A helical surface that mixes charged and nonpolar side chains poses a double problem for an antibody. The nonpolar groups are best shielded from water, but any charge buried along with them loses its solvation and needs a partner in return. The site studied here, on a plant invertase/pectin methylesterase inhibitor from Trifolieae (possibly one domain of it), was such a surface. All structures were modelled, and every effect on binding came from calculation rather than experiment.

Target sequence: MVSDILQNATNTLNYIQVLVSQTKDLQLQRKLSICAETYIPLVKTVLPQAIDSINQKKYGLAAYSMVYIGKEIDSCNKQFSSSPLGDRTSFLHKLLDIAAAILKQLISG

Starting antibody Fv: VH: QVQLKESGPGLVAPSQSLSITCTVSGFDITIAWLNWVRQPPEKGLEWLGMINTLDPKEYNSALKSRLSITKDNSKSQVFLKMNSLQTDDTARYYCAMVIYTRNGEYWGQGTLVTVSA VL: NIMMTQSPSSLAVSAGEKVTMSCKSSQSLFDSDNKKTYLAWYQQKPGQSPKLLIYWASTRASGVPDRFTGSGSGTDFTLTINSVQTEDLAVYYCHQYLIGHTFGGGTKLEIK

Backbone model:
């Protein structure tokens, strides 16, 4: 589940890089580059650390990470009236919400 | 703590090229935007250009033909090159780092470059 | 290119007084997609590097005293210092970052 989140976040980052290389619209390029500033640490650091936390049964840290990642994705989407990332960000947000709920149950249980 | 330091030649002859290095410590420049700004003595600020997180560059349109900005992420350095210097290019040259997702902005102390025969 | 015009070019006030200074852009700095206005204010004290005071037209940067207030929208912007302190002696620059980057000419604030 969190590995799927990492894969989808990585795919989204790769797509952002493609769009940045293709666009001549400087404003769109800047907004997409701000989104890359969001996704790079998520892919390189936050999601790998969340996976490691789950492997160590530190479910609270992992659950917090899912909520944090969701907020970061929302801040990227706020750059646009109609996101050029399409359904990628809404799908990823749904995965994050499910993961956070499951991890919170594991803390309780 | 984040620190930026510009290093440049001090004195340059007219028609020559200027090279300035900005060294960043305390932050990972792969997620930052690096700007160059200059200030002639007793005058205002002039933006020269920037290099963004994903490597696209933007330049001041009036100066674009003379400017080149590059970076080396592994050395945590950003470079400014300006060709065909004239005496009115005499200024203090600053680098400034912007981190949009953290609303952070950091400036170096600037380096004075004098263009004189 | 977006032109930025600041006024006045200089002013002098006594400590404790309220100061306002104006910045006008040649076109709107508002982005209707993200609802942000791409206007910043900088303070440059004598012998120092510029320091960011305000971004997004009205948001104070971290560590900036609440006596500094940015306001305005579209093309017309104001920086207000509600009770000027002696350490506020500086040149103040507005800066647009919507299309390229342009600094205004600056407003020099002196304390009597």
């Amino acid at each position: 589940m969190v590995s799927d989140i990492l894969q989808n976040a990585t795919n989204t980052l790769n797509y952002i890089q493609v769009l940045v290389s293709q666009t001549k619209d400087l404003q769109l390029q800047r907004k997409l580059s701000i989104c890359a500033e969001t996704y790079i640490p998520l892919v390189k650091t936050v999601l790998p650390q969340a996976i490691d936390s789950i492997n160590q049964k530190k479910y609270g840290l992992a659950a917090y990470s899912m909520v944090y990642i969701g907020k970061e994705i929302d801040s990227c989407n706020k750059q646009f009236s109609s996101s050029p990332l399409g359904d990628r960000t809404s799908f990823l947000h749904k995965l994050l919400d499910i993961a956070a709920a499951i991890l919170k149950q594991l803390i309780s249980g | 703590q984040v620190q930026l330091k510009e290093s440049g030649p001090g004195l340059v002859a007219p028609s020559q090229s200027l090279s300035i290095t900005c060294t960043v410590s305390g932050f990972d420049i792969t997620i930052a935007w690096l700007n160059w700004v200059r200030q002639p003595p007793e005058k205002g600020l002039e933006w020269l250009g920037m290099i963004n997180t994903l490597d696209p560059k933007e330049y001041n349109s009036a100066l674009k033909s003379r400017l080149s900005i590059t970076k080396d992420n592994s050395k945590s350095q950003v470079f400014l090159k300006m060709n065909s210097l004239q005496t009115d290019d005499t200024a203090r040259y600053y680098c400034a780092m912007v981190i949009y997702t953290r609303n952070g902005e950091y400036w170096g102390q600037g380096t004075l470059v004098t263009v004189s025969a | 290119n977006i032109m930025m015009t600041q006024s006045p070019s200089s002013l002098a006030v006594s400590a404790g007084e309220k100061v306002t200074m104006s910045c006008k852009s040649s076109q709107s700095l508002f982005d209707s997609d993200n609802k942000k206005t791409y206007l910043a204010w900088y303070q440059q004290k004598p012998g120092q590097s510029p320091k960011l005071l305000i971004y997004w037209a009205s948001t104070r940067a971290s560590g900036v005293p609440d006596r500094f207030t940015g306001s305005g929208s579209g093309t017309d912007f104001t920086l207000t210092i509600n009770s000027v302190q002696t350490e506020d002696l500086a040149v103040y620059y507005c800066h647009q970052y919507l299309i390229g980057h342009t600094f205004g000419g600056g407003t020099k604030l002196e304390i009597k």

Numbering is sequential along each chain. The prefixes H: and L: mark the binder's heavy and light chains, and unprefixed residues belong to the target.

## Variant 1: H:P56G and L:D31R

When H:P56G and L:D31R were put into the binder, predicted affinity fell sharply relative to the starting design. In CDR-H2, H:Pro56 had rested against Val20 and Gln29, while L:Asp31 in CDR-L1 had formed a salt bridge with Lys31. The variant could not be placed reliably on the target, so its contacts were unknown. Glycine may have loosened the loop, and arginine would have faced a like charge, but the two effects could not be separated.

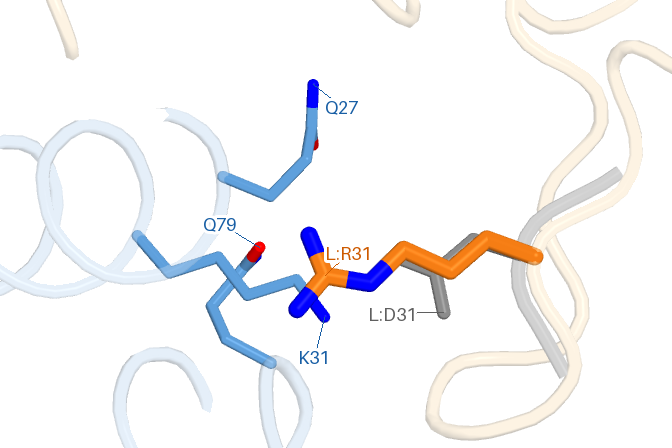
L:D31R overlaid on the earlier pose near Gln27, Lys31 and Gln79, with the old side chain gray, the new one orange and target residues blue. Dashes in these pictures mark polar contacts in a single prediction; the description keeps to bonds found in a majority of the models.

## Variant 2: H:M50W and H:I99Y

When H:M50W and H:I99Y were introduced, the modelled complex was much weaker. H:Met50 in CDR-H2 had only grazed Arg30, as H:Ile99 in CDR-H3 had grazed Glu37. No dependable binding geometry emerged. Such slight contacts explained little, although two aromatic rings may have been too bulky for the bases of these loops.

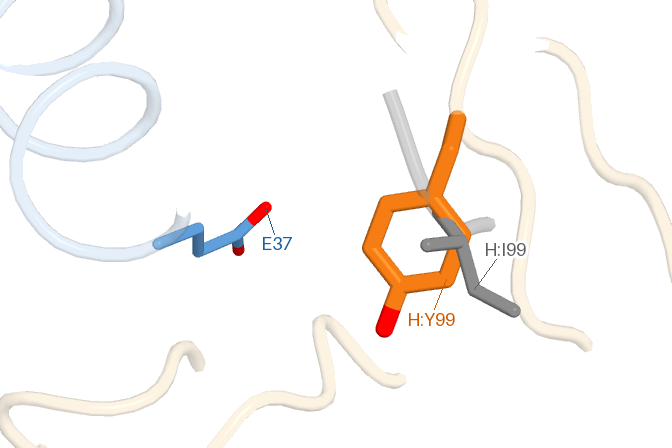
H:I99Y beside Glu37.

## Variant 3: H:P56T, H:R102K and L:Y97N

With H:P56T, H:R102K and L:Y97N in place, the binder was predicted to fall far short of the best design so far. Its position on the target became uncertain. The substitutions removed the proline ring beside Val20 and Gln29, shortened a CDR-H3 residue at the fringe of Glu37, and replaced a CDR-L3 tyrosine whose hydrogen bond to Arg30 involved the backbone. Such a bond can survive a change of side chain, so altered loop shape was one possible cause.

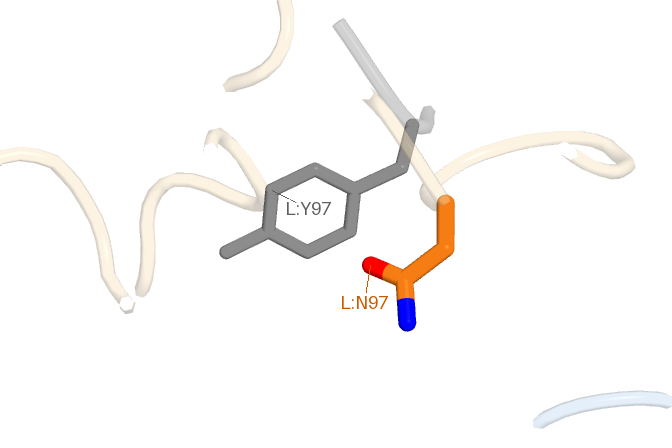
L:Y97N, with no target residue near enough to be drawn.

## Variant 4: H:N52V and H:E58I

Introducing H:N52V and H:E58I gave far looser predicted binding. Within CDR-H2, H:Asn52 had hydrogen-bonded to Ser33, and H:Glu58 had lain against Leu26 while pairing with Arg30. The model offered no trustworthy arrangement for the variant. Neither valine nor isoleucine can form side-chain hydrogen bonds, so two polar target groups probably lost their partners.

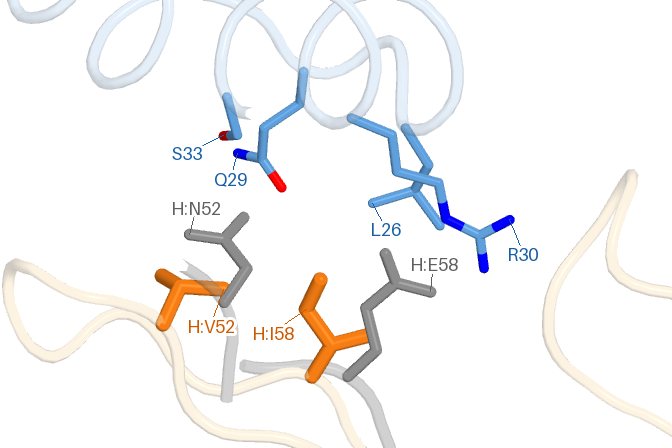
H:E58I and H:N52V overlaid on the earlier pose near Leu26, Gln29, Arg30 and Ser33.

## Variant 5: H:L54I, L:Y38V and L:H101N

The combination of H:L54I, L:Y38V and L:H101N was computed to be a strongly affinity-reducing change. H:Leu54 had nestled among Gln17, Val20 and Ala36. The light-chain residues were peripheral, with L:Tyr38 near Lys31 and Gln79, and L:His101 near Arg30. The new complex remained poorly defined. Isoleucine branches closer to the backbone than leucine and may have fitted less well, though the smaller light-chain residues could equally have left their loops unsupported.

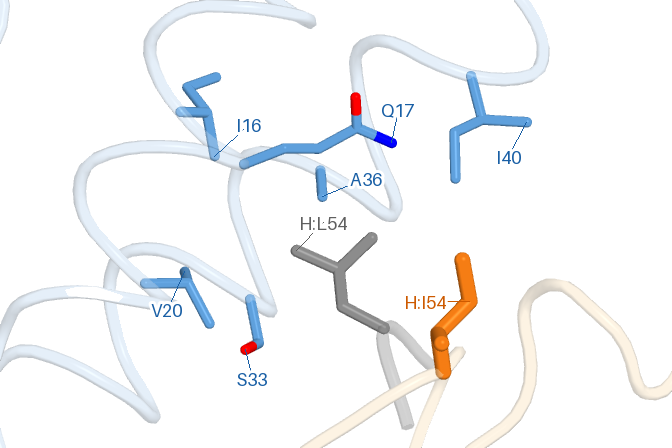
H:L54I overlaid on the earlier pose among Ile16, Gln17, Val20, Ser33, Ala36 and Ile40.

## Variant 6: H:R102E, L:Y38T and L:G100V

With H:R102E, L:Y38T and L:G100V, the expected affinity dropped steeply. All three original residues had made only marginal contact, and no credible model of the new interface was obtained, so the contacts did not explain the loss. Chemically, H:Glu102 would have brought a like charge toward Glu37, and valine may have strained CDR-L3 where glycine had lain near Arg30.

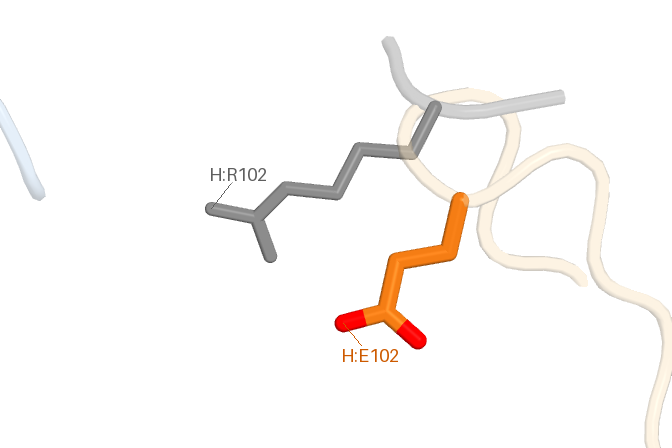
H:R102E overlaid on the earlier pose, with no target residue within drawing range.

## Variant 7: L:D33Q and L:Y38N

Putting L:D33Q and L:Y38N into CDR-L1 lowered predicted affinity greatly. L:Asp33 had formed a salt bridge with Lys31 and had both touched and hydrogen-bonded to Ser81. The variant's binding mode was unresolved, but neutral glutamine could not have kept the ion pair. Every replacement of L:Tyr38 had now accompanied a large loss, although never as the sole substitution.

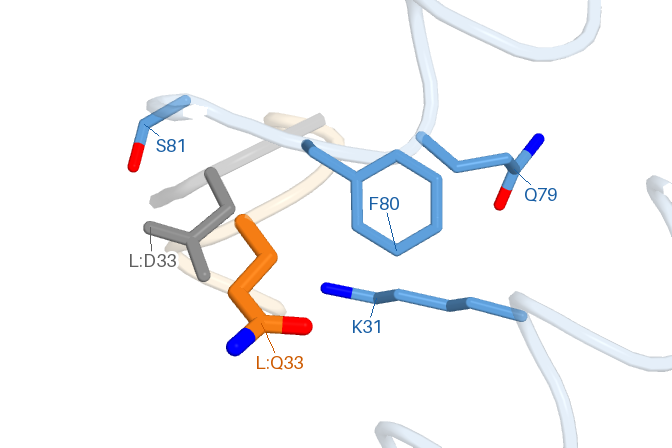
L:D33Q overlaid on the earlier pose near Lys31, Gln79, Phe80 and Ser81.

## Variant 8: H:E58F

When H:E58F was introduced alone, the complex was predicted to be far weaker. It also lacked a reliable orientation. Phenylalanine might in principle have replaced the glutamate's contact with Leu26, but it offered no negative charge to Arg30. Either the missing salt bridge or the ring's bulk could have been responsible.

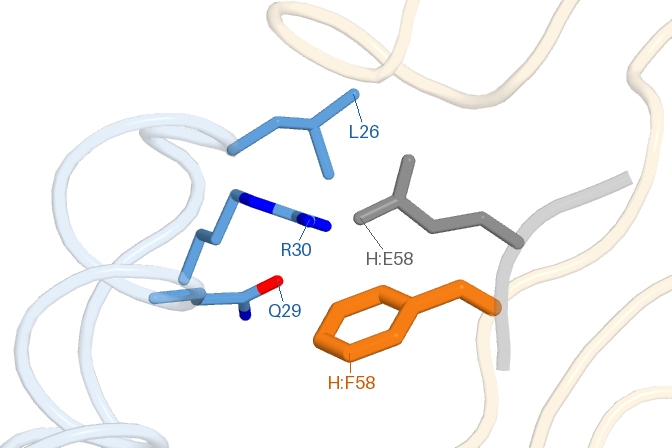
H:E58F beside Leu26, Gln29 and Arg30.

## Variant 9: H:E58S

With H:E58S in place, the binder greatly underperformed the best design so far in the calculations. Again its placement was uncertain. Serine is small and polar, so bulk could not account for both single substitutions at this position. Their shared loss of a carboxylate able to reach Arg30 was the simpler explanation.

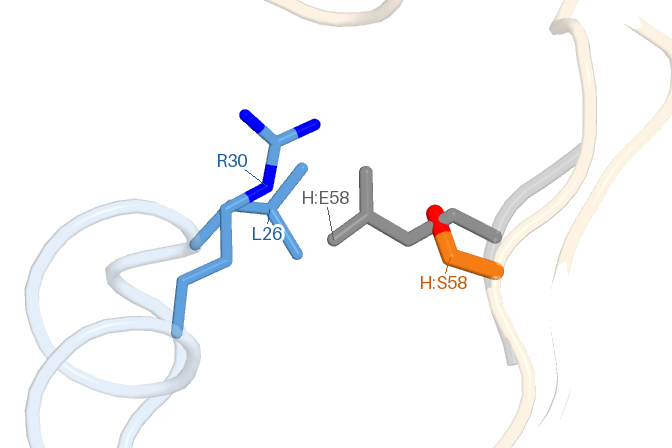
H:E58S overlaid on the earlier pose near Leu26 and Arg30.

## Variant 10: H:N52Q and L:L98Y

Introducing H:N52Q and L:L98Y gave much tighter predicted binding. H:Gln52 kept the hydrogen bond to Ser33. In CDR-L3, L:Tyr98 preserved the backbone hydrogen bonds to Gln27 and Arg30 and added close contact with Gln27. Elsewhere, H:Ile31 met Glu37, while H:Thr53 gained a backbone hydrogen bond to Ser33 and contact with Ala36.

The pair appeared to extend the interface without sacrificing its polar contacts, though neither substitution could be credited alone. Both were carried forward in the new best design so far.

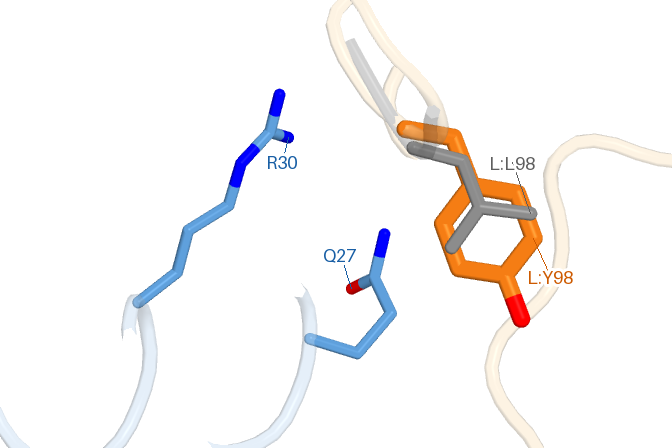
L:L98Y beside Gln27 and Arg30.

## Variant 11: H:T30E, H:W33A and L:I99N

Together, H:T30E, H:W33A and L:I99N were predicted to be an affinity-enhancing change. In CDR-H1, H:Thr30 had scarcely reached Ile40 and Lys44, whereas glutamate lay against the first and formed a salt bridge with the second. H:Trp33 had covered Arg30, Ser33 and Ile34 and hydrogen-bonded to Glu37, but alanine only brushed Glu37. L:Asn99 stayed peripheral, near Arg30.

H:Met50 now met Arg30 and H:Leu54 reached Ile16, while hydrogen bonds from H:Gln52 to Ser33 and from H:Thr101 to Glu37 disappeared. The new ion pair and the repacking may have outweighed these losses. The tryptophan was dispensable in this combination, though its removal was not shown to help. All three substitutions were retained.

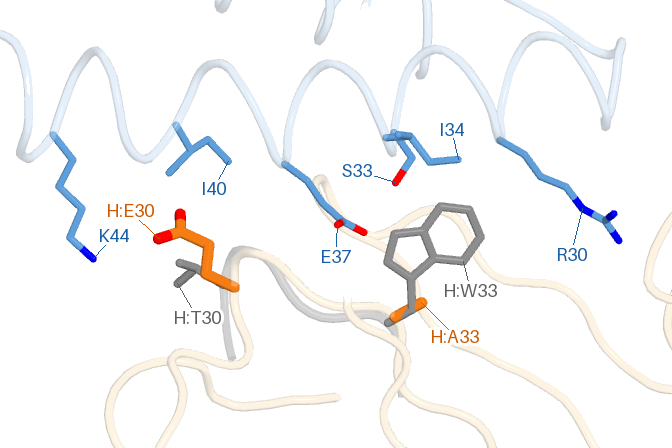
H:W33A and H:T30E with Arg30, Ser33, Ile34, Glu37, Ile40 and Lys44.

## Variant 12: H:E30W and H:T53Y

With H:E30W and H:T53Y, computed affinity fell far below that of the best design so far. No convincing complex was found. Tryptophan could not have maintained the salt bridge to Lys44. Tyrosine may also have crowded the helix where H:Thr53 had sat close to Ser33, Ala36 and Glu37.

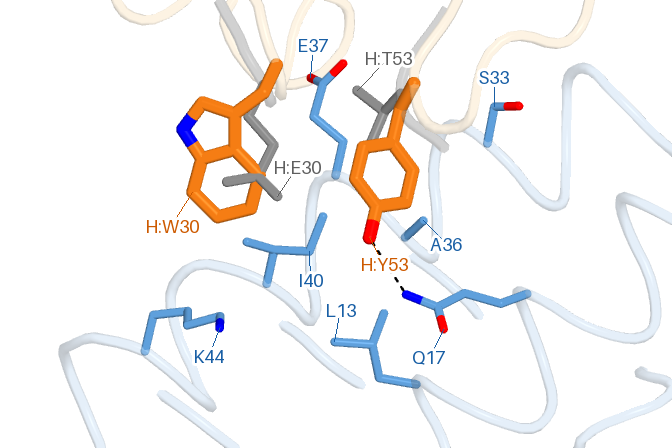
H:T53Y and H:E30W with Leu13, Gln17, Ser33, Ala36, Glu37, Ile40 and Lys44.

## Variant 13: H:I31A, H:T53H and H:I99P

When H:I31A, H:T53H and H:I99P were put into the binder, predicted affinity declined severely. The variant's fit could not be established. Alanine was probably too short to cover Glu37, Ile40 and Pro41 as H:Ile31 had done. Histidine again placed a ring at the snug H:Thr53 position, and proline may have distorted CDR-H3.

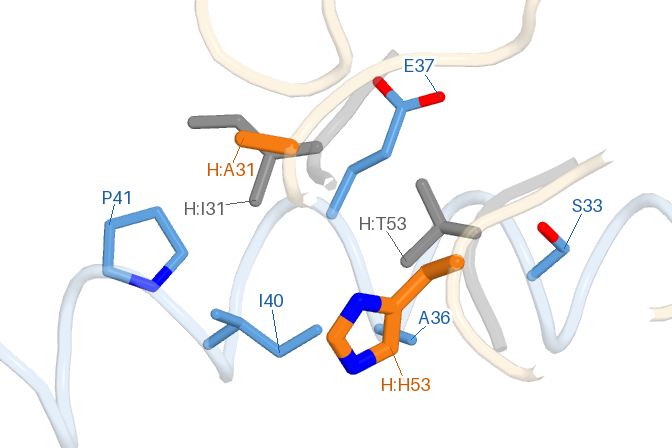
H:T53H and H:I31A overlaid on the earlier pose near Ser33, Ala36, Glu37, Ile40 and Pro41.

## Variant 14: H:A32H, H:E58M and H:I99R

When H:A32H, H:E58M and H:I99R were introduced, the modelled complex was considerably weaker. Two formerly marginal positions engaged Glu37, H:His32 through a hydrogen bond and H:Arg99 through a salt bridge. L:Tyr38 also gained a hydrogen bond to Arg30. However, H:Met58 kept only the Leu26 contact and lost the ion pair with Arg30. Nonpolar contacts between H:Glu30 and Ile40, H:Met50 and Arg30, and H:Tyr100 and Ile34 also vanished.

The new bonds evidently did not compensate. The result agreed with a need for negative charge at H:58, although the other substitutions may have contributed.

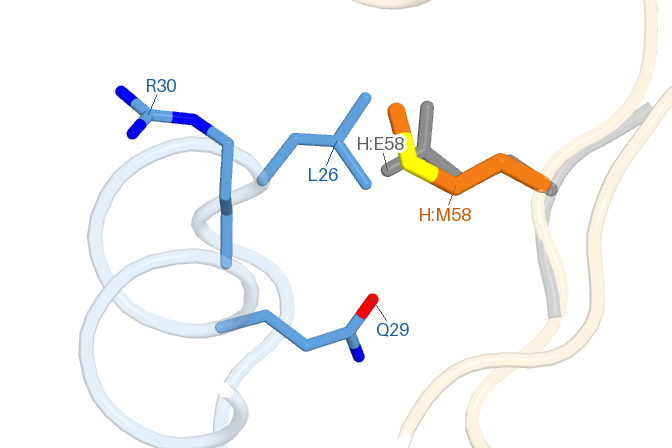
H:E58M beside Leu26, Gln29 and Arg30.

## Variant 15: H:Y100R

With H:Y100R in place, the binder was predicted to outperform the best design so far. This CDR-H3 tyrosine had contacted Ile34 and made a backbone hydrogen bond to Glu37. Arginine kept the Ile34 contact, formed a salt bridge with Glu37 and hydrogen-bonded to Ser33. H:Thr53 also gained a hydrogen bond to Glu37, while H:Gln52 drew away from Ser33.

The gain belonged to this single substitution, which was kept. Arginine probably suited the position because its aliphatic stem could lie against isoleucine while its charged tip served the polar neighbours.

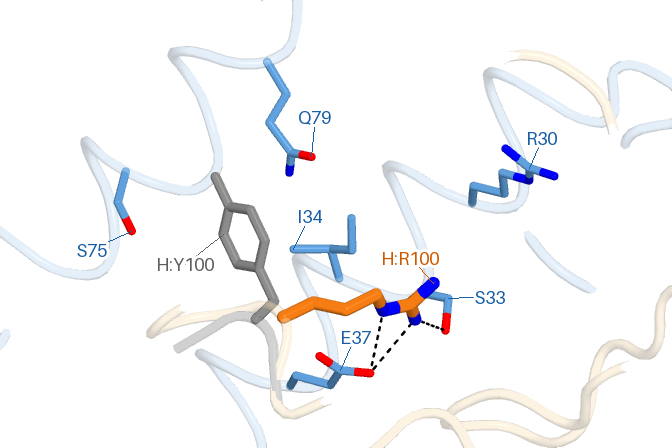
H:Y100R among Arg30, Ser33, Ile34, Glu37, Ser75 and Gln79.

## Variant 16: L:N34S

Introducing L:N34S left predicted binding about steady. In CDR-L1, L:Asn34 had rested against Gln79, whereas the shorter serine only skimmed Lys78 and Gln79. This edge contact therefore seemed to contribute little, and the substitution was not adopted.

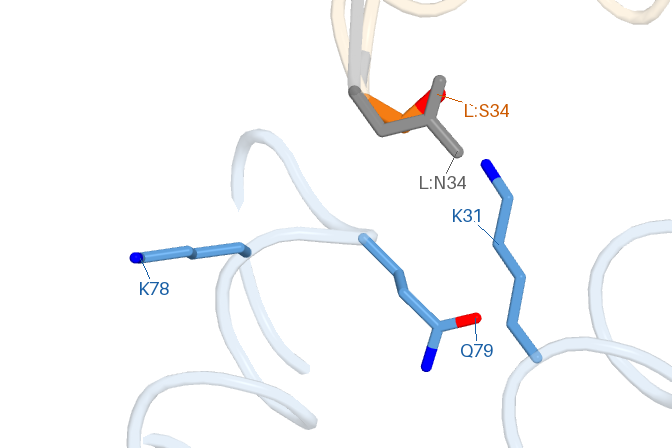
L:N34S near Lys31, Lys78 and Gln79.

## The final design and the target's preferences

Variant 15 was the best design overall, carrying H:T30E, H:W33A, H:N52Q, H:Y100R, L:L98Y and L:I99N. Its interface was modelled with confidence, and its predicted binding far exceeded that of the starting design.

Final sequence: VH: QVQLKESGPGLVAPSQSLSITCTVSGFDIEIAALNWVRQPPEKGLEWLGMIQTLDPKEYNSALKSRLSITKDNSKSQVFLKMNSLQTDDTARYYCAMVIRTRNGEYWGQGTLVTVSA VL: NIMMTQSPSSLAVSAGEKVTMSCKSSQSLFDSDNKKTYLAWYQQKPGQSPKLLIYWASTRASGVPDRFTGSGSGTDFTLTINSVQTEDLAVYYCHQYYNGHTFGGGTKLEIK

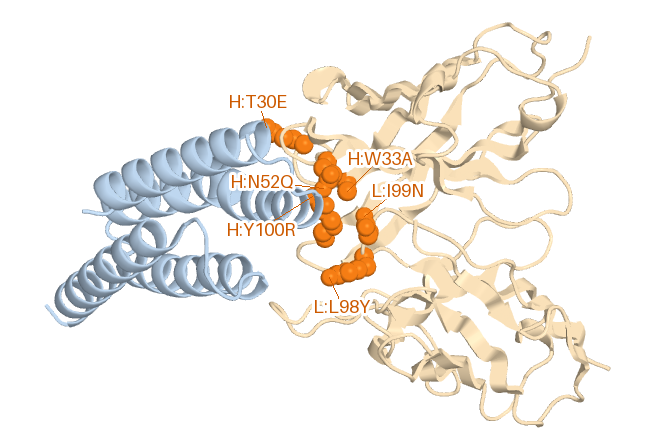
The final complex, with the target pale blue, the binder pale orange and side chains that differ from the start shown as orange spheres.

The predictions favored a binder that answered the site's charges with opposite ones. Single substitutions gave the firmest support to glutamate at H:58, facing Arg30, and arginine at H:100, spanning Ser33, Ile34 and Glu37. Evidence from combined substitutions also favored glutamate at H:30 for Lys44, and aspartates at L:31 and L:33 for Lys31.

Around these ion pairs, the favored design placed H:Ile31 over Ile40 and Pro41, H:Leu54 and H:Pro56 around Val20, and a compact threonine at H:53 against the helix. Tyrosines at L:97 and L:98 accompanied backbone hydrogen bonds to Arg30, with the latter also engaging Gln27. The edge position L:34 tolerated a smaller polar residue.

The predictions argued most clearly against neutralizing H:Glu58, even when new bonds to Glu37 were added elsewhere. More tentatively, they disfavored removing the other acidic partners, placing rings at H:53, shrinking L:Tyr38 and replacing H:Pro56.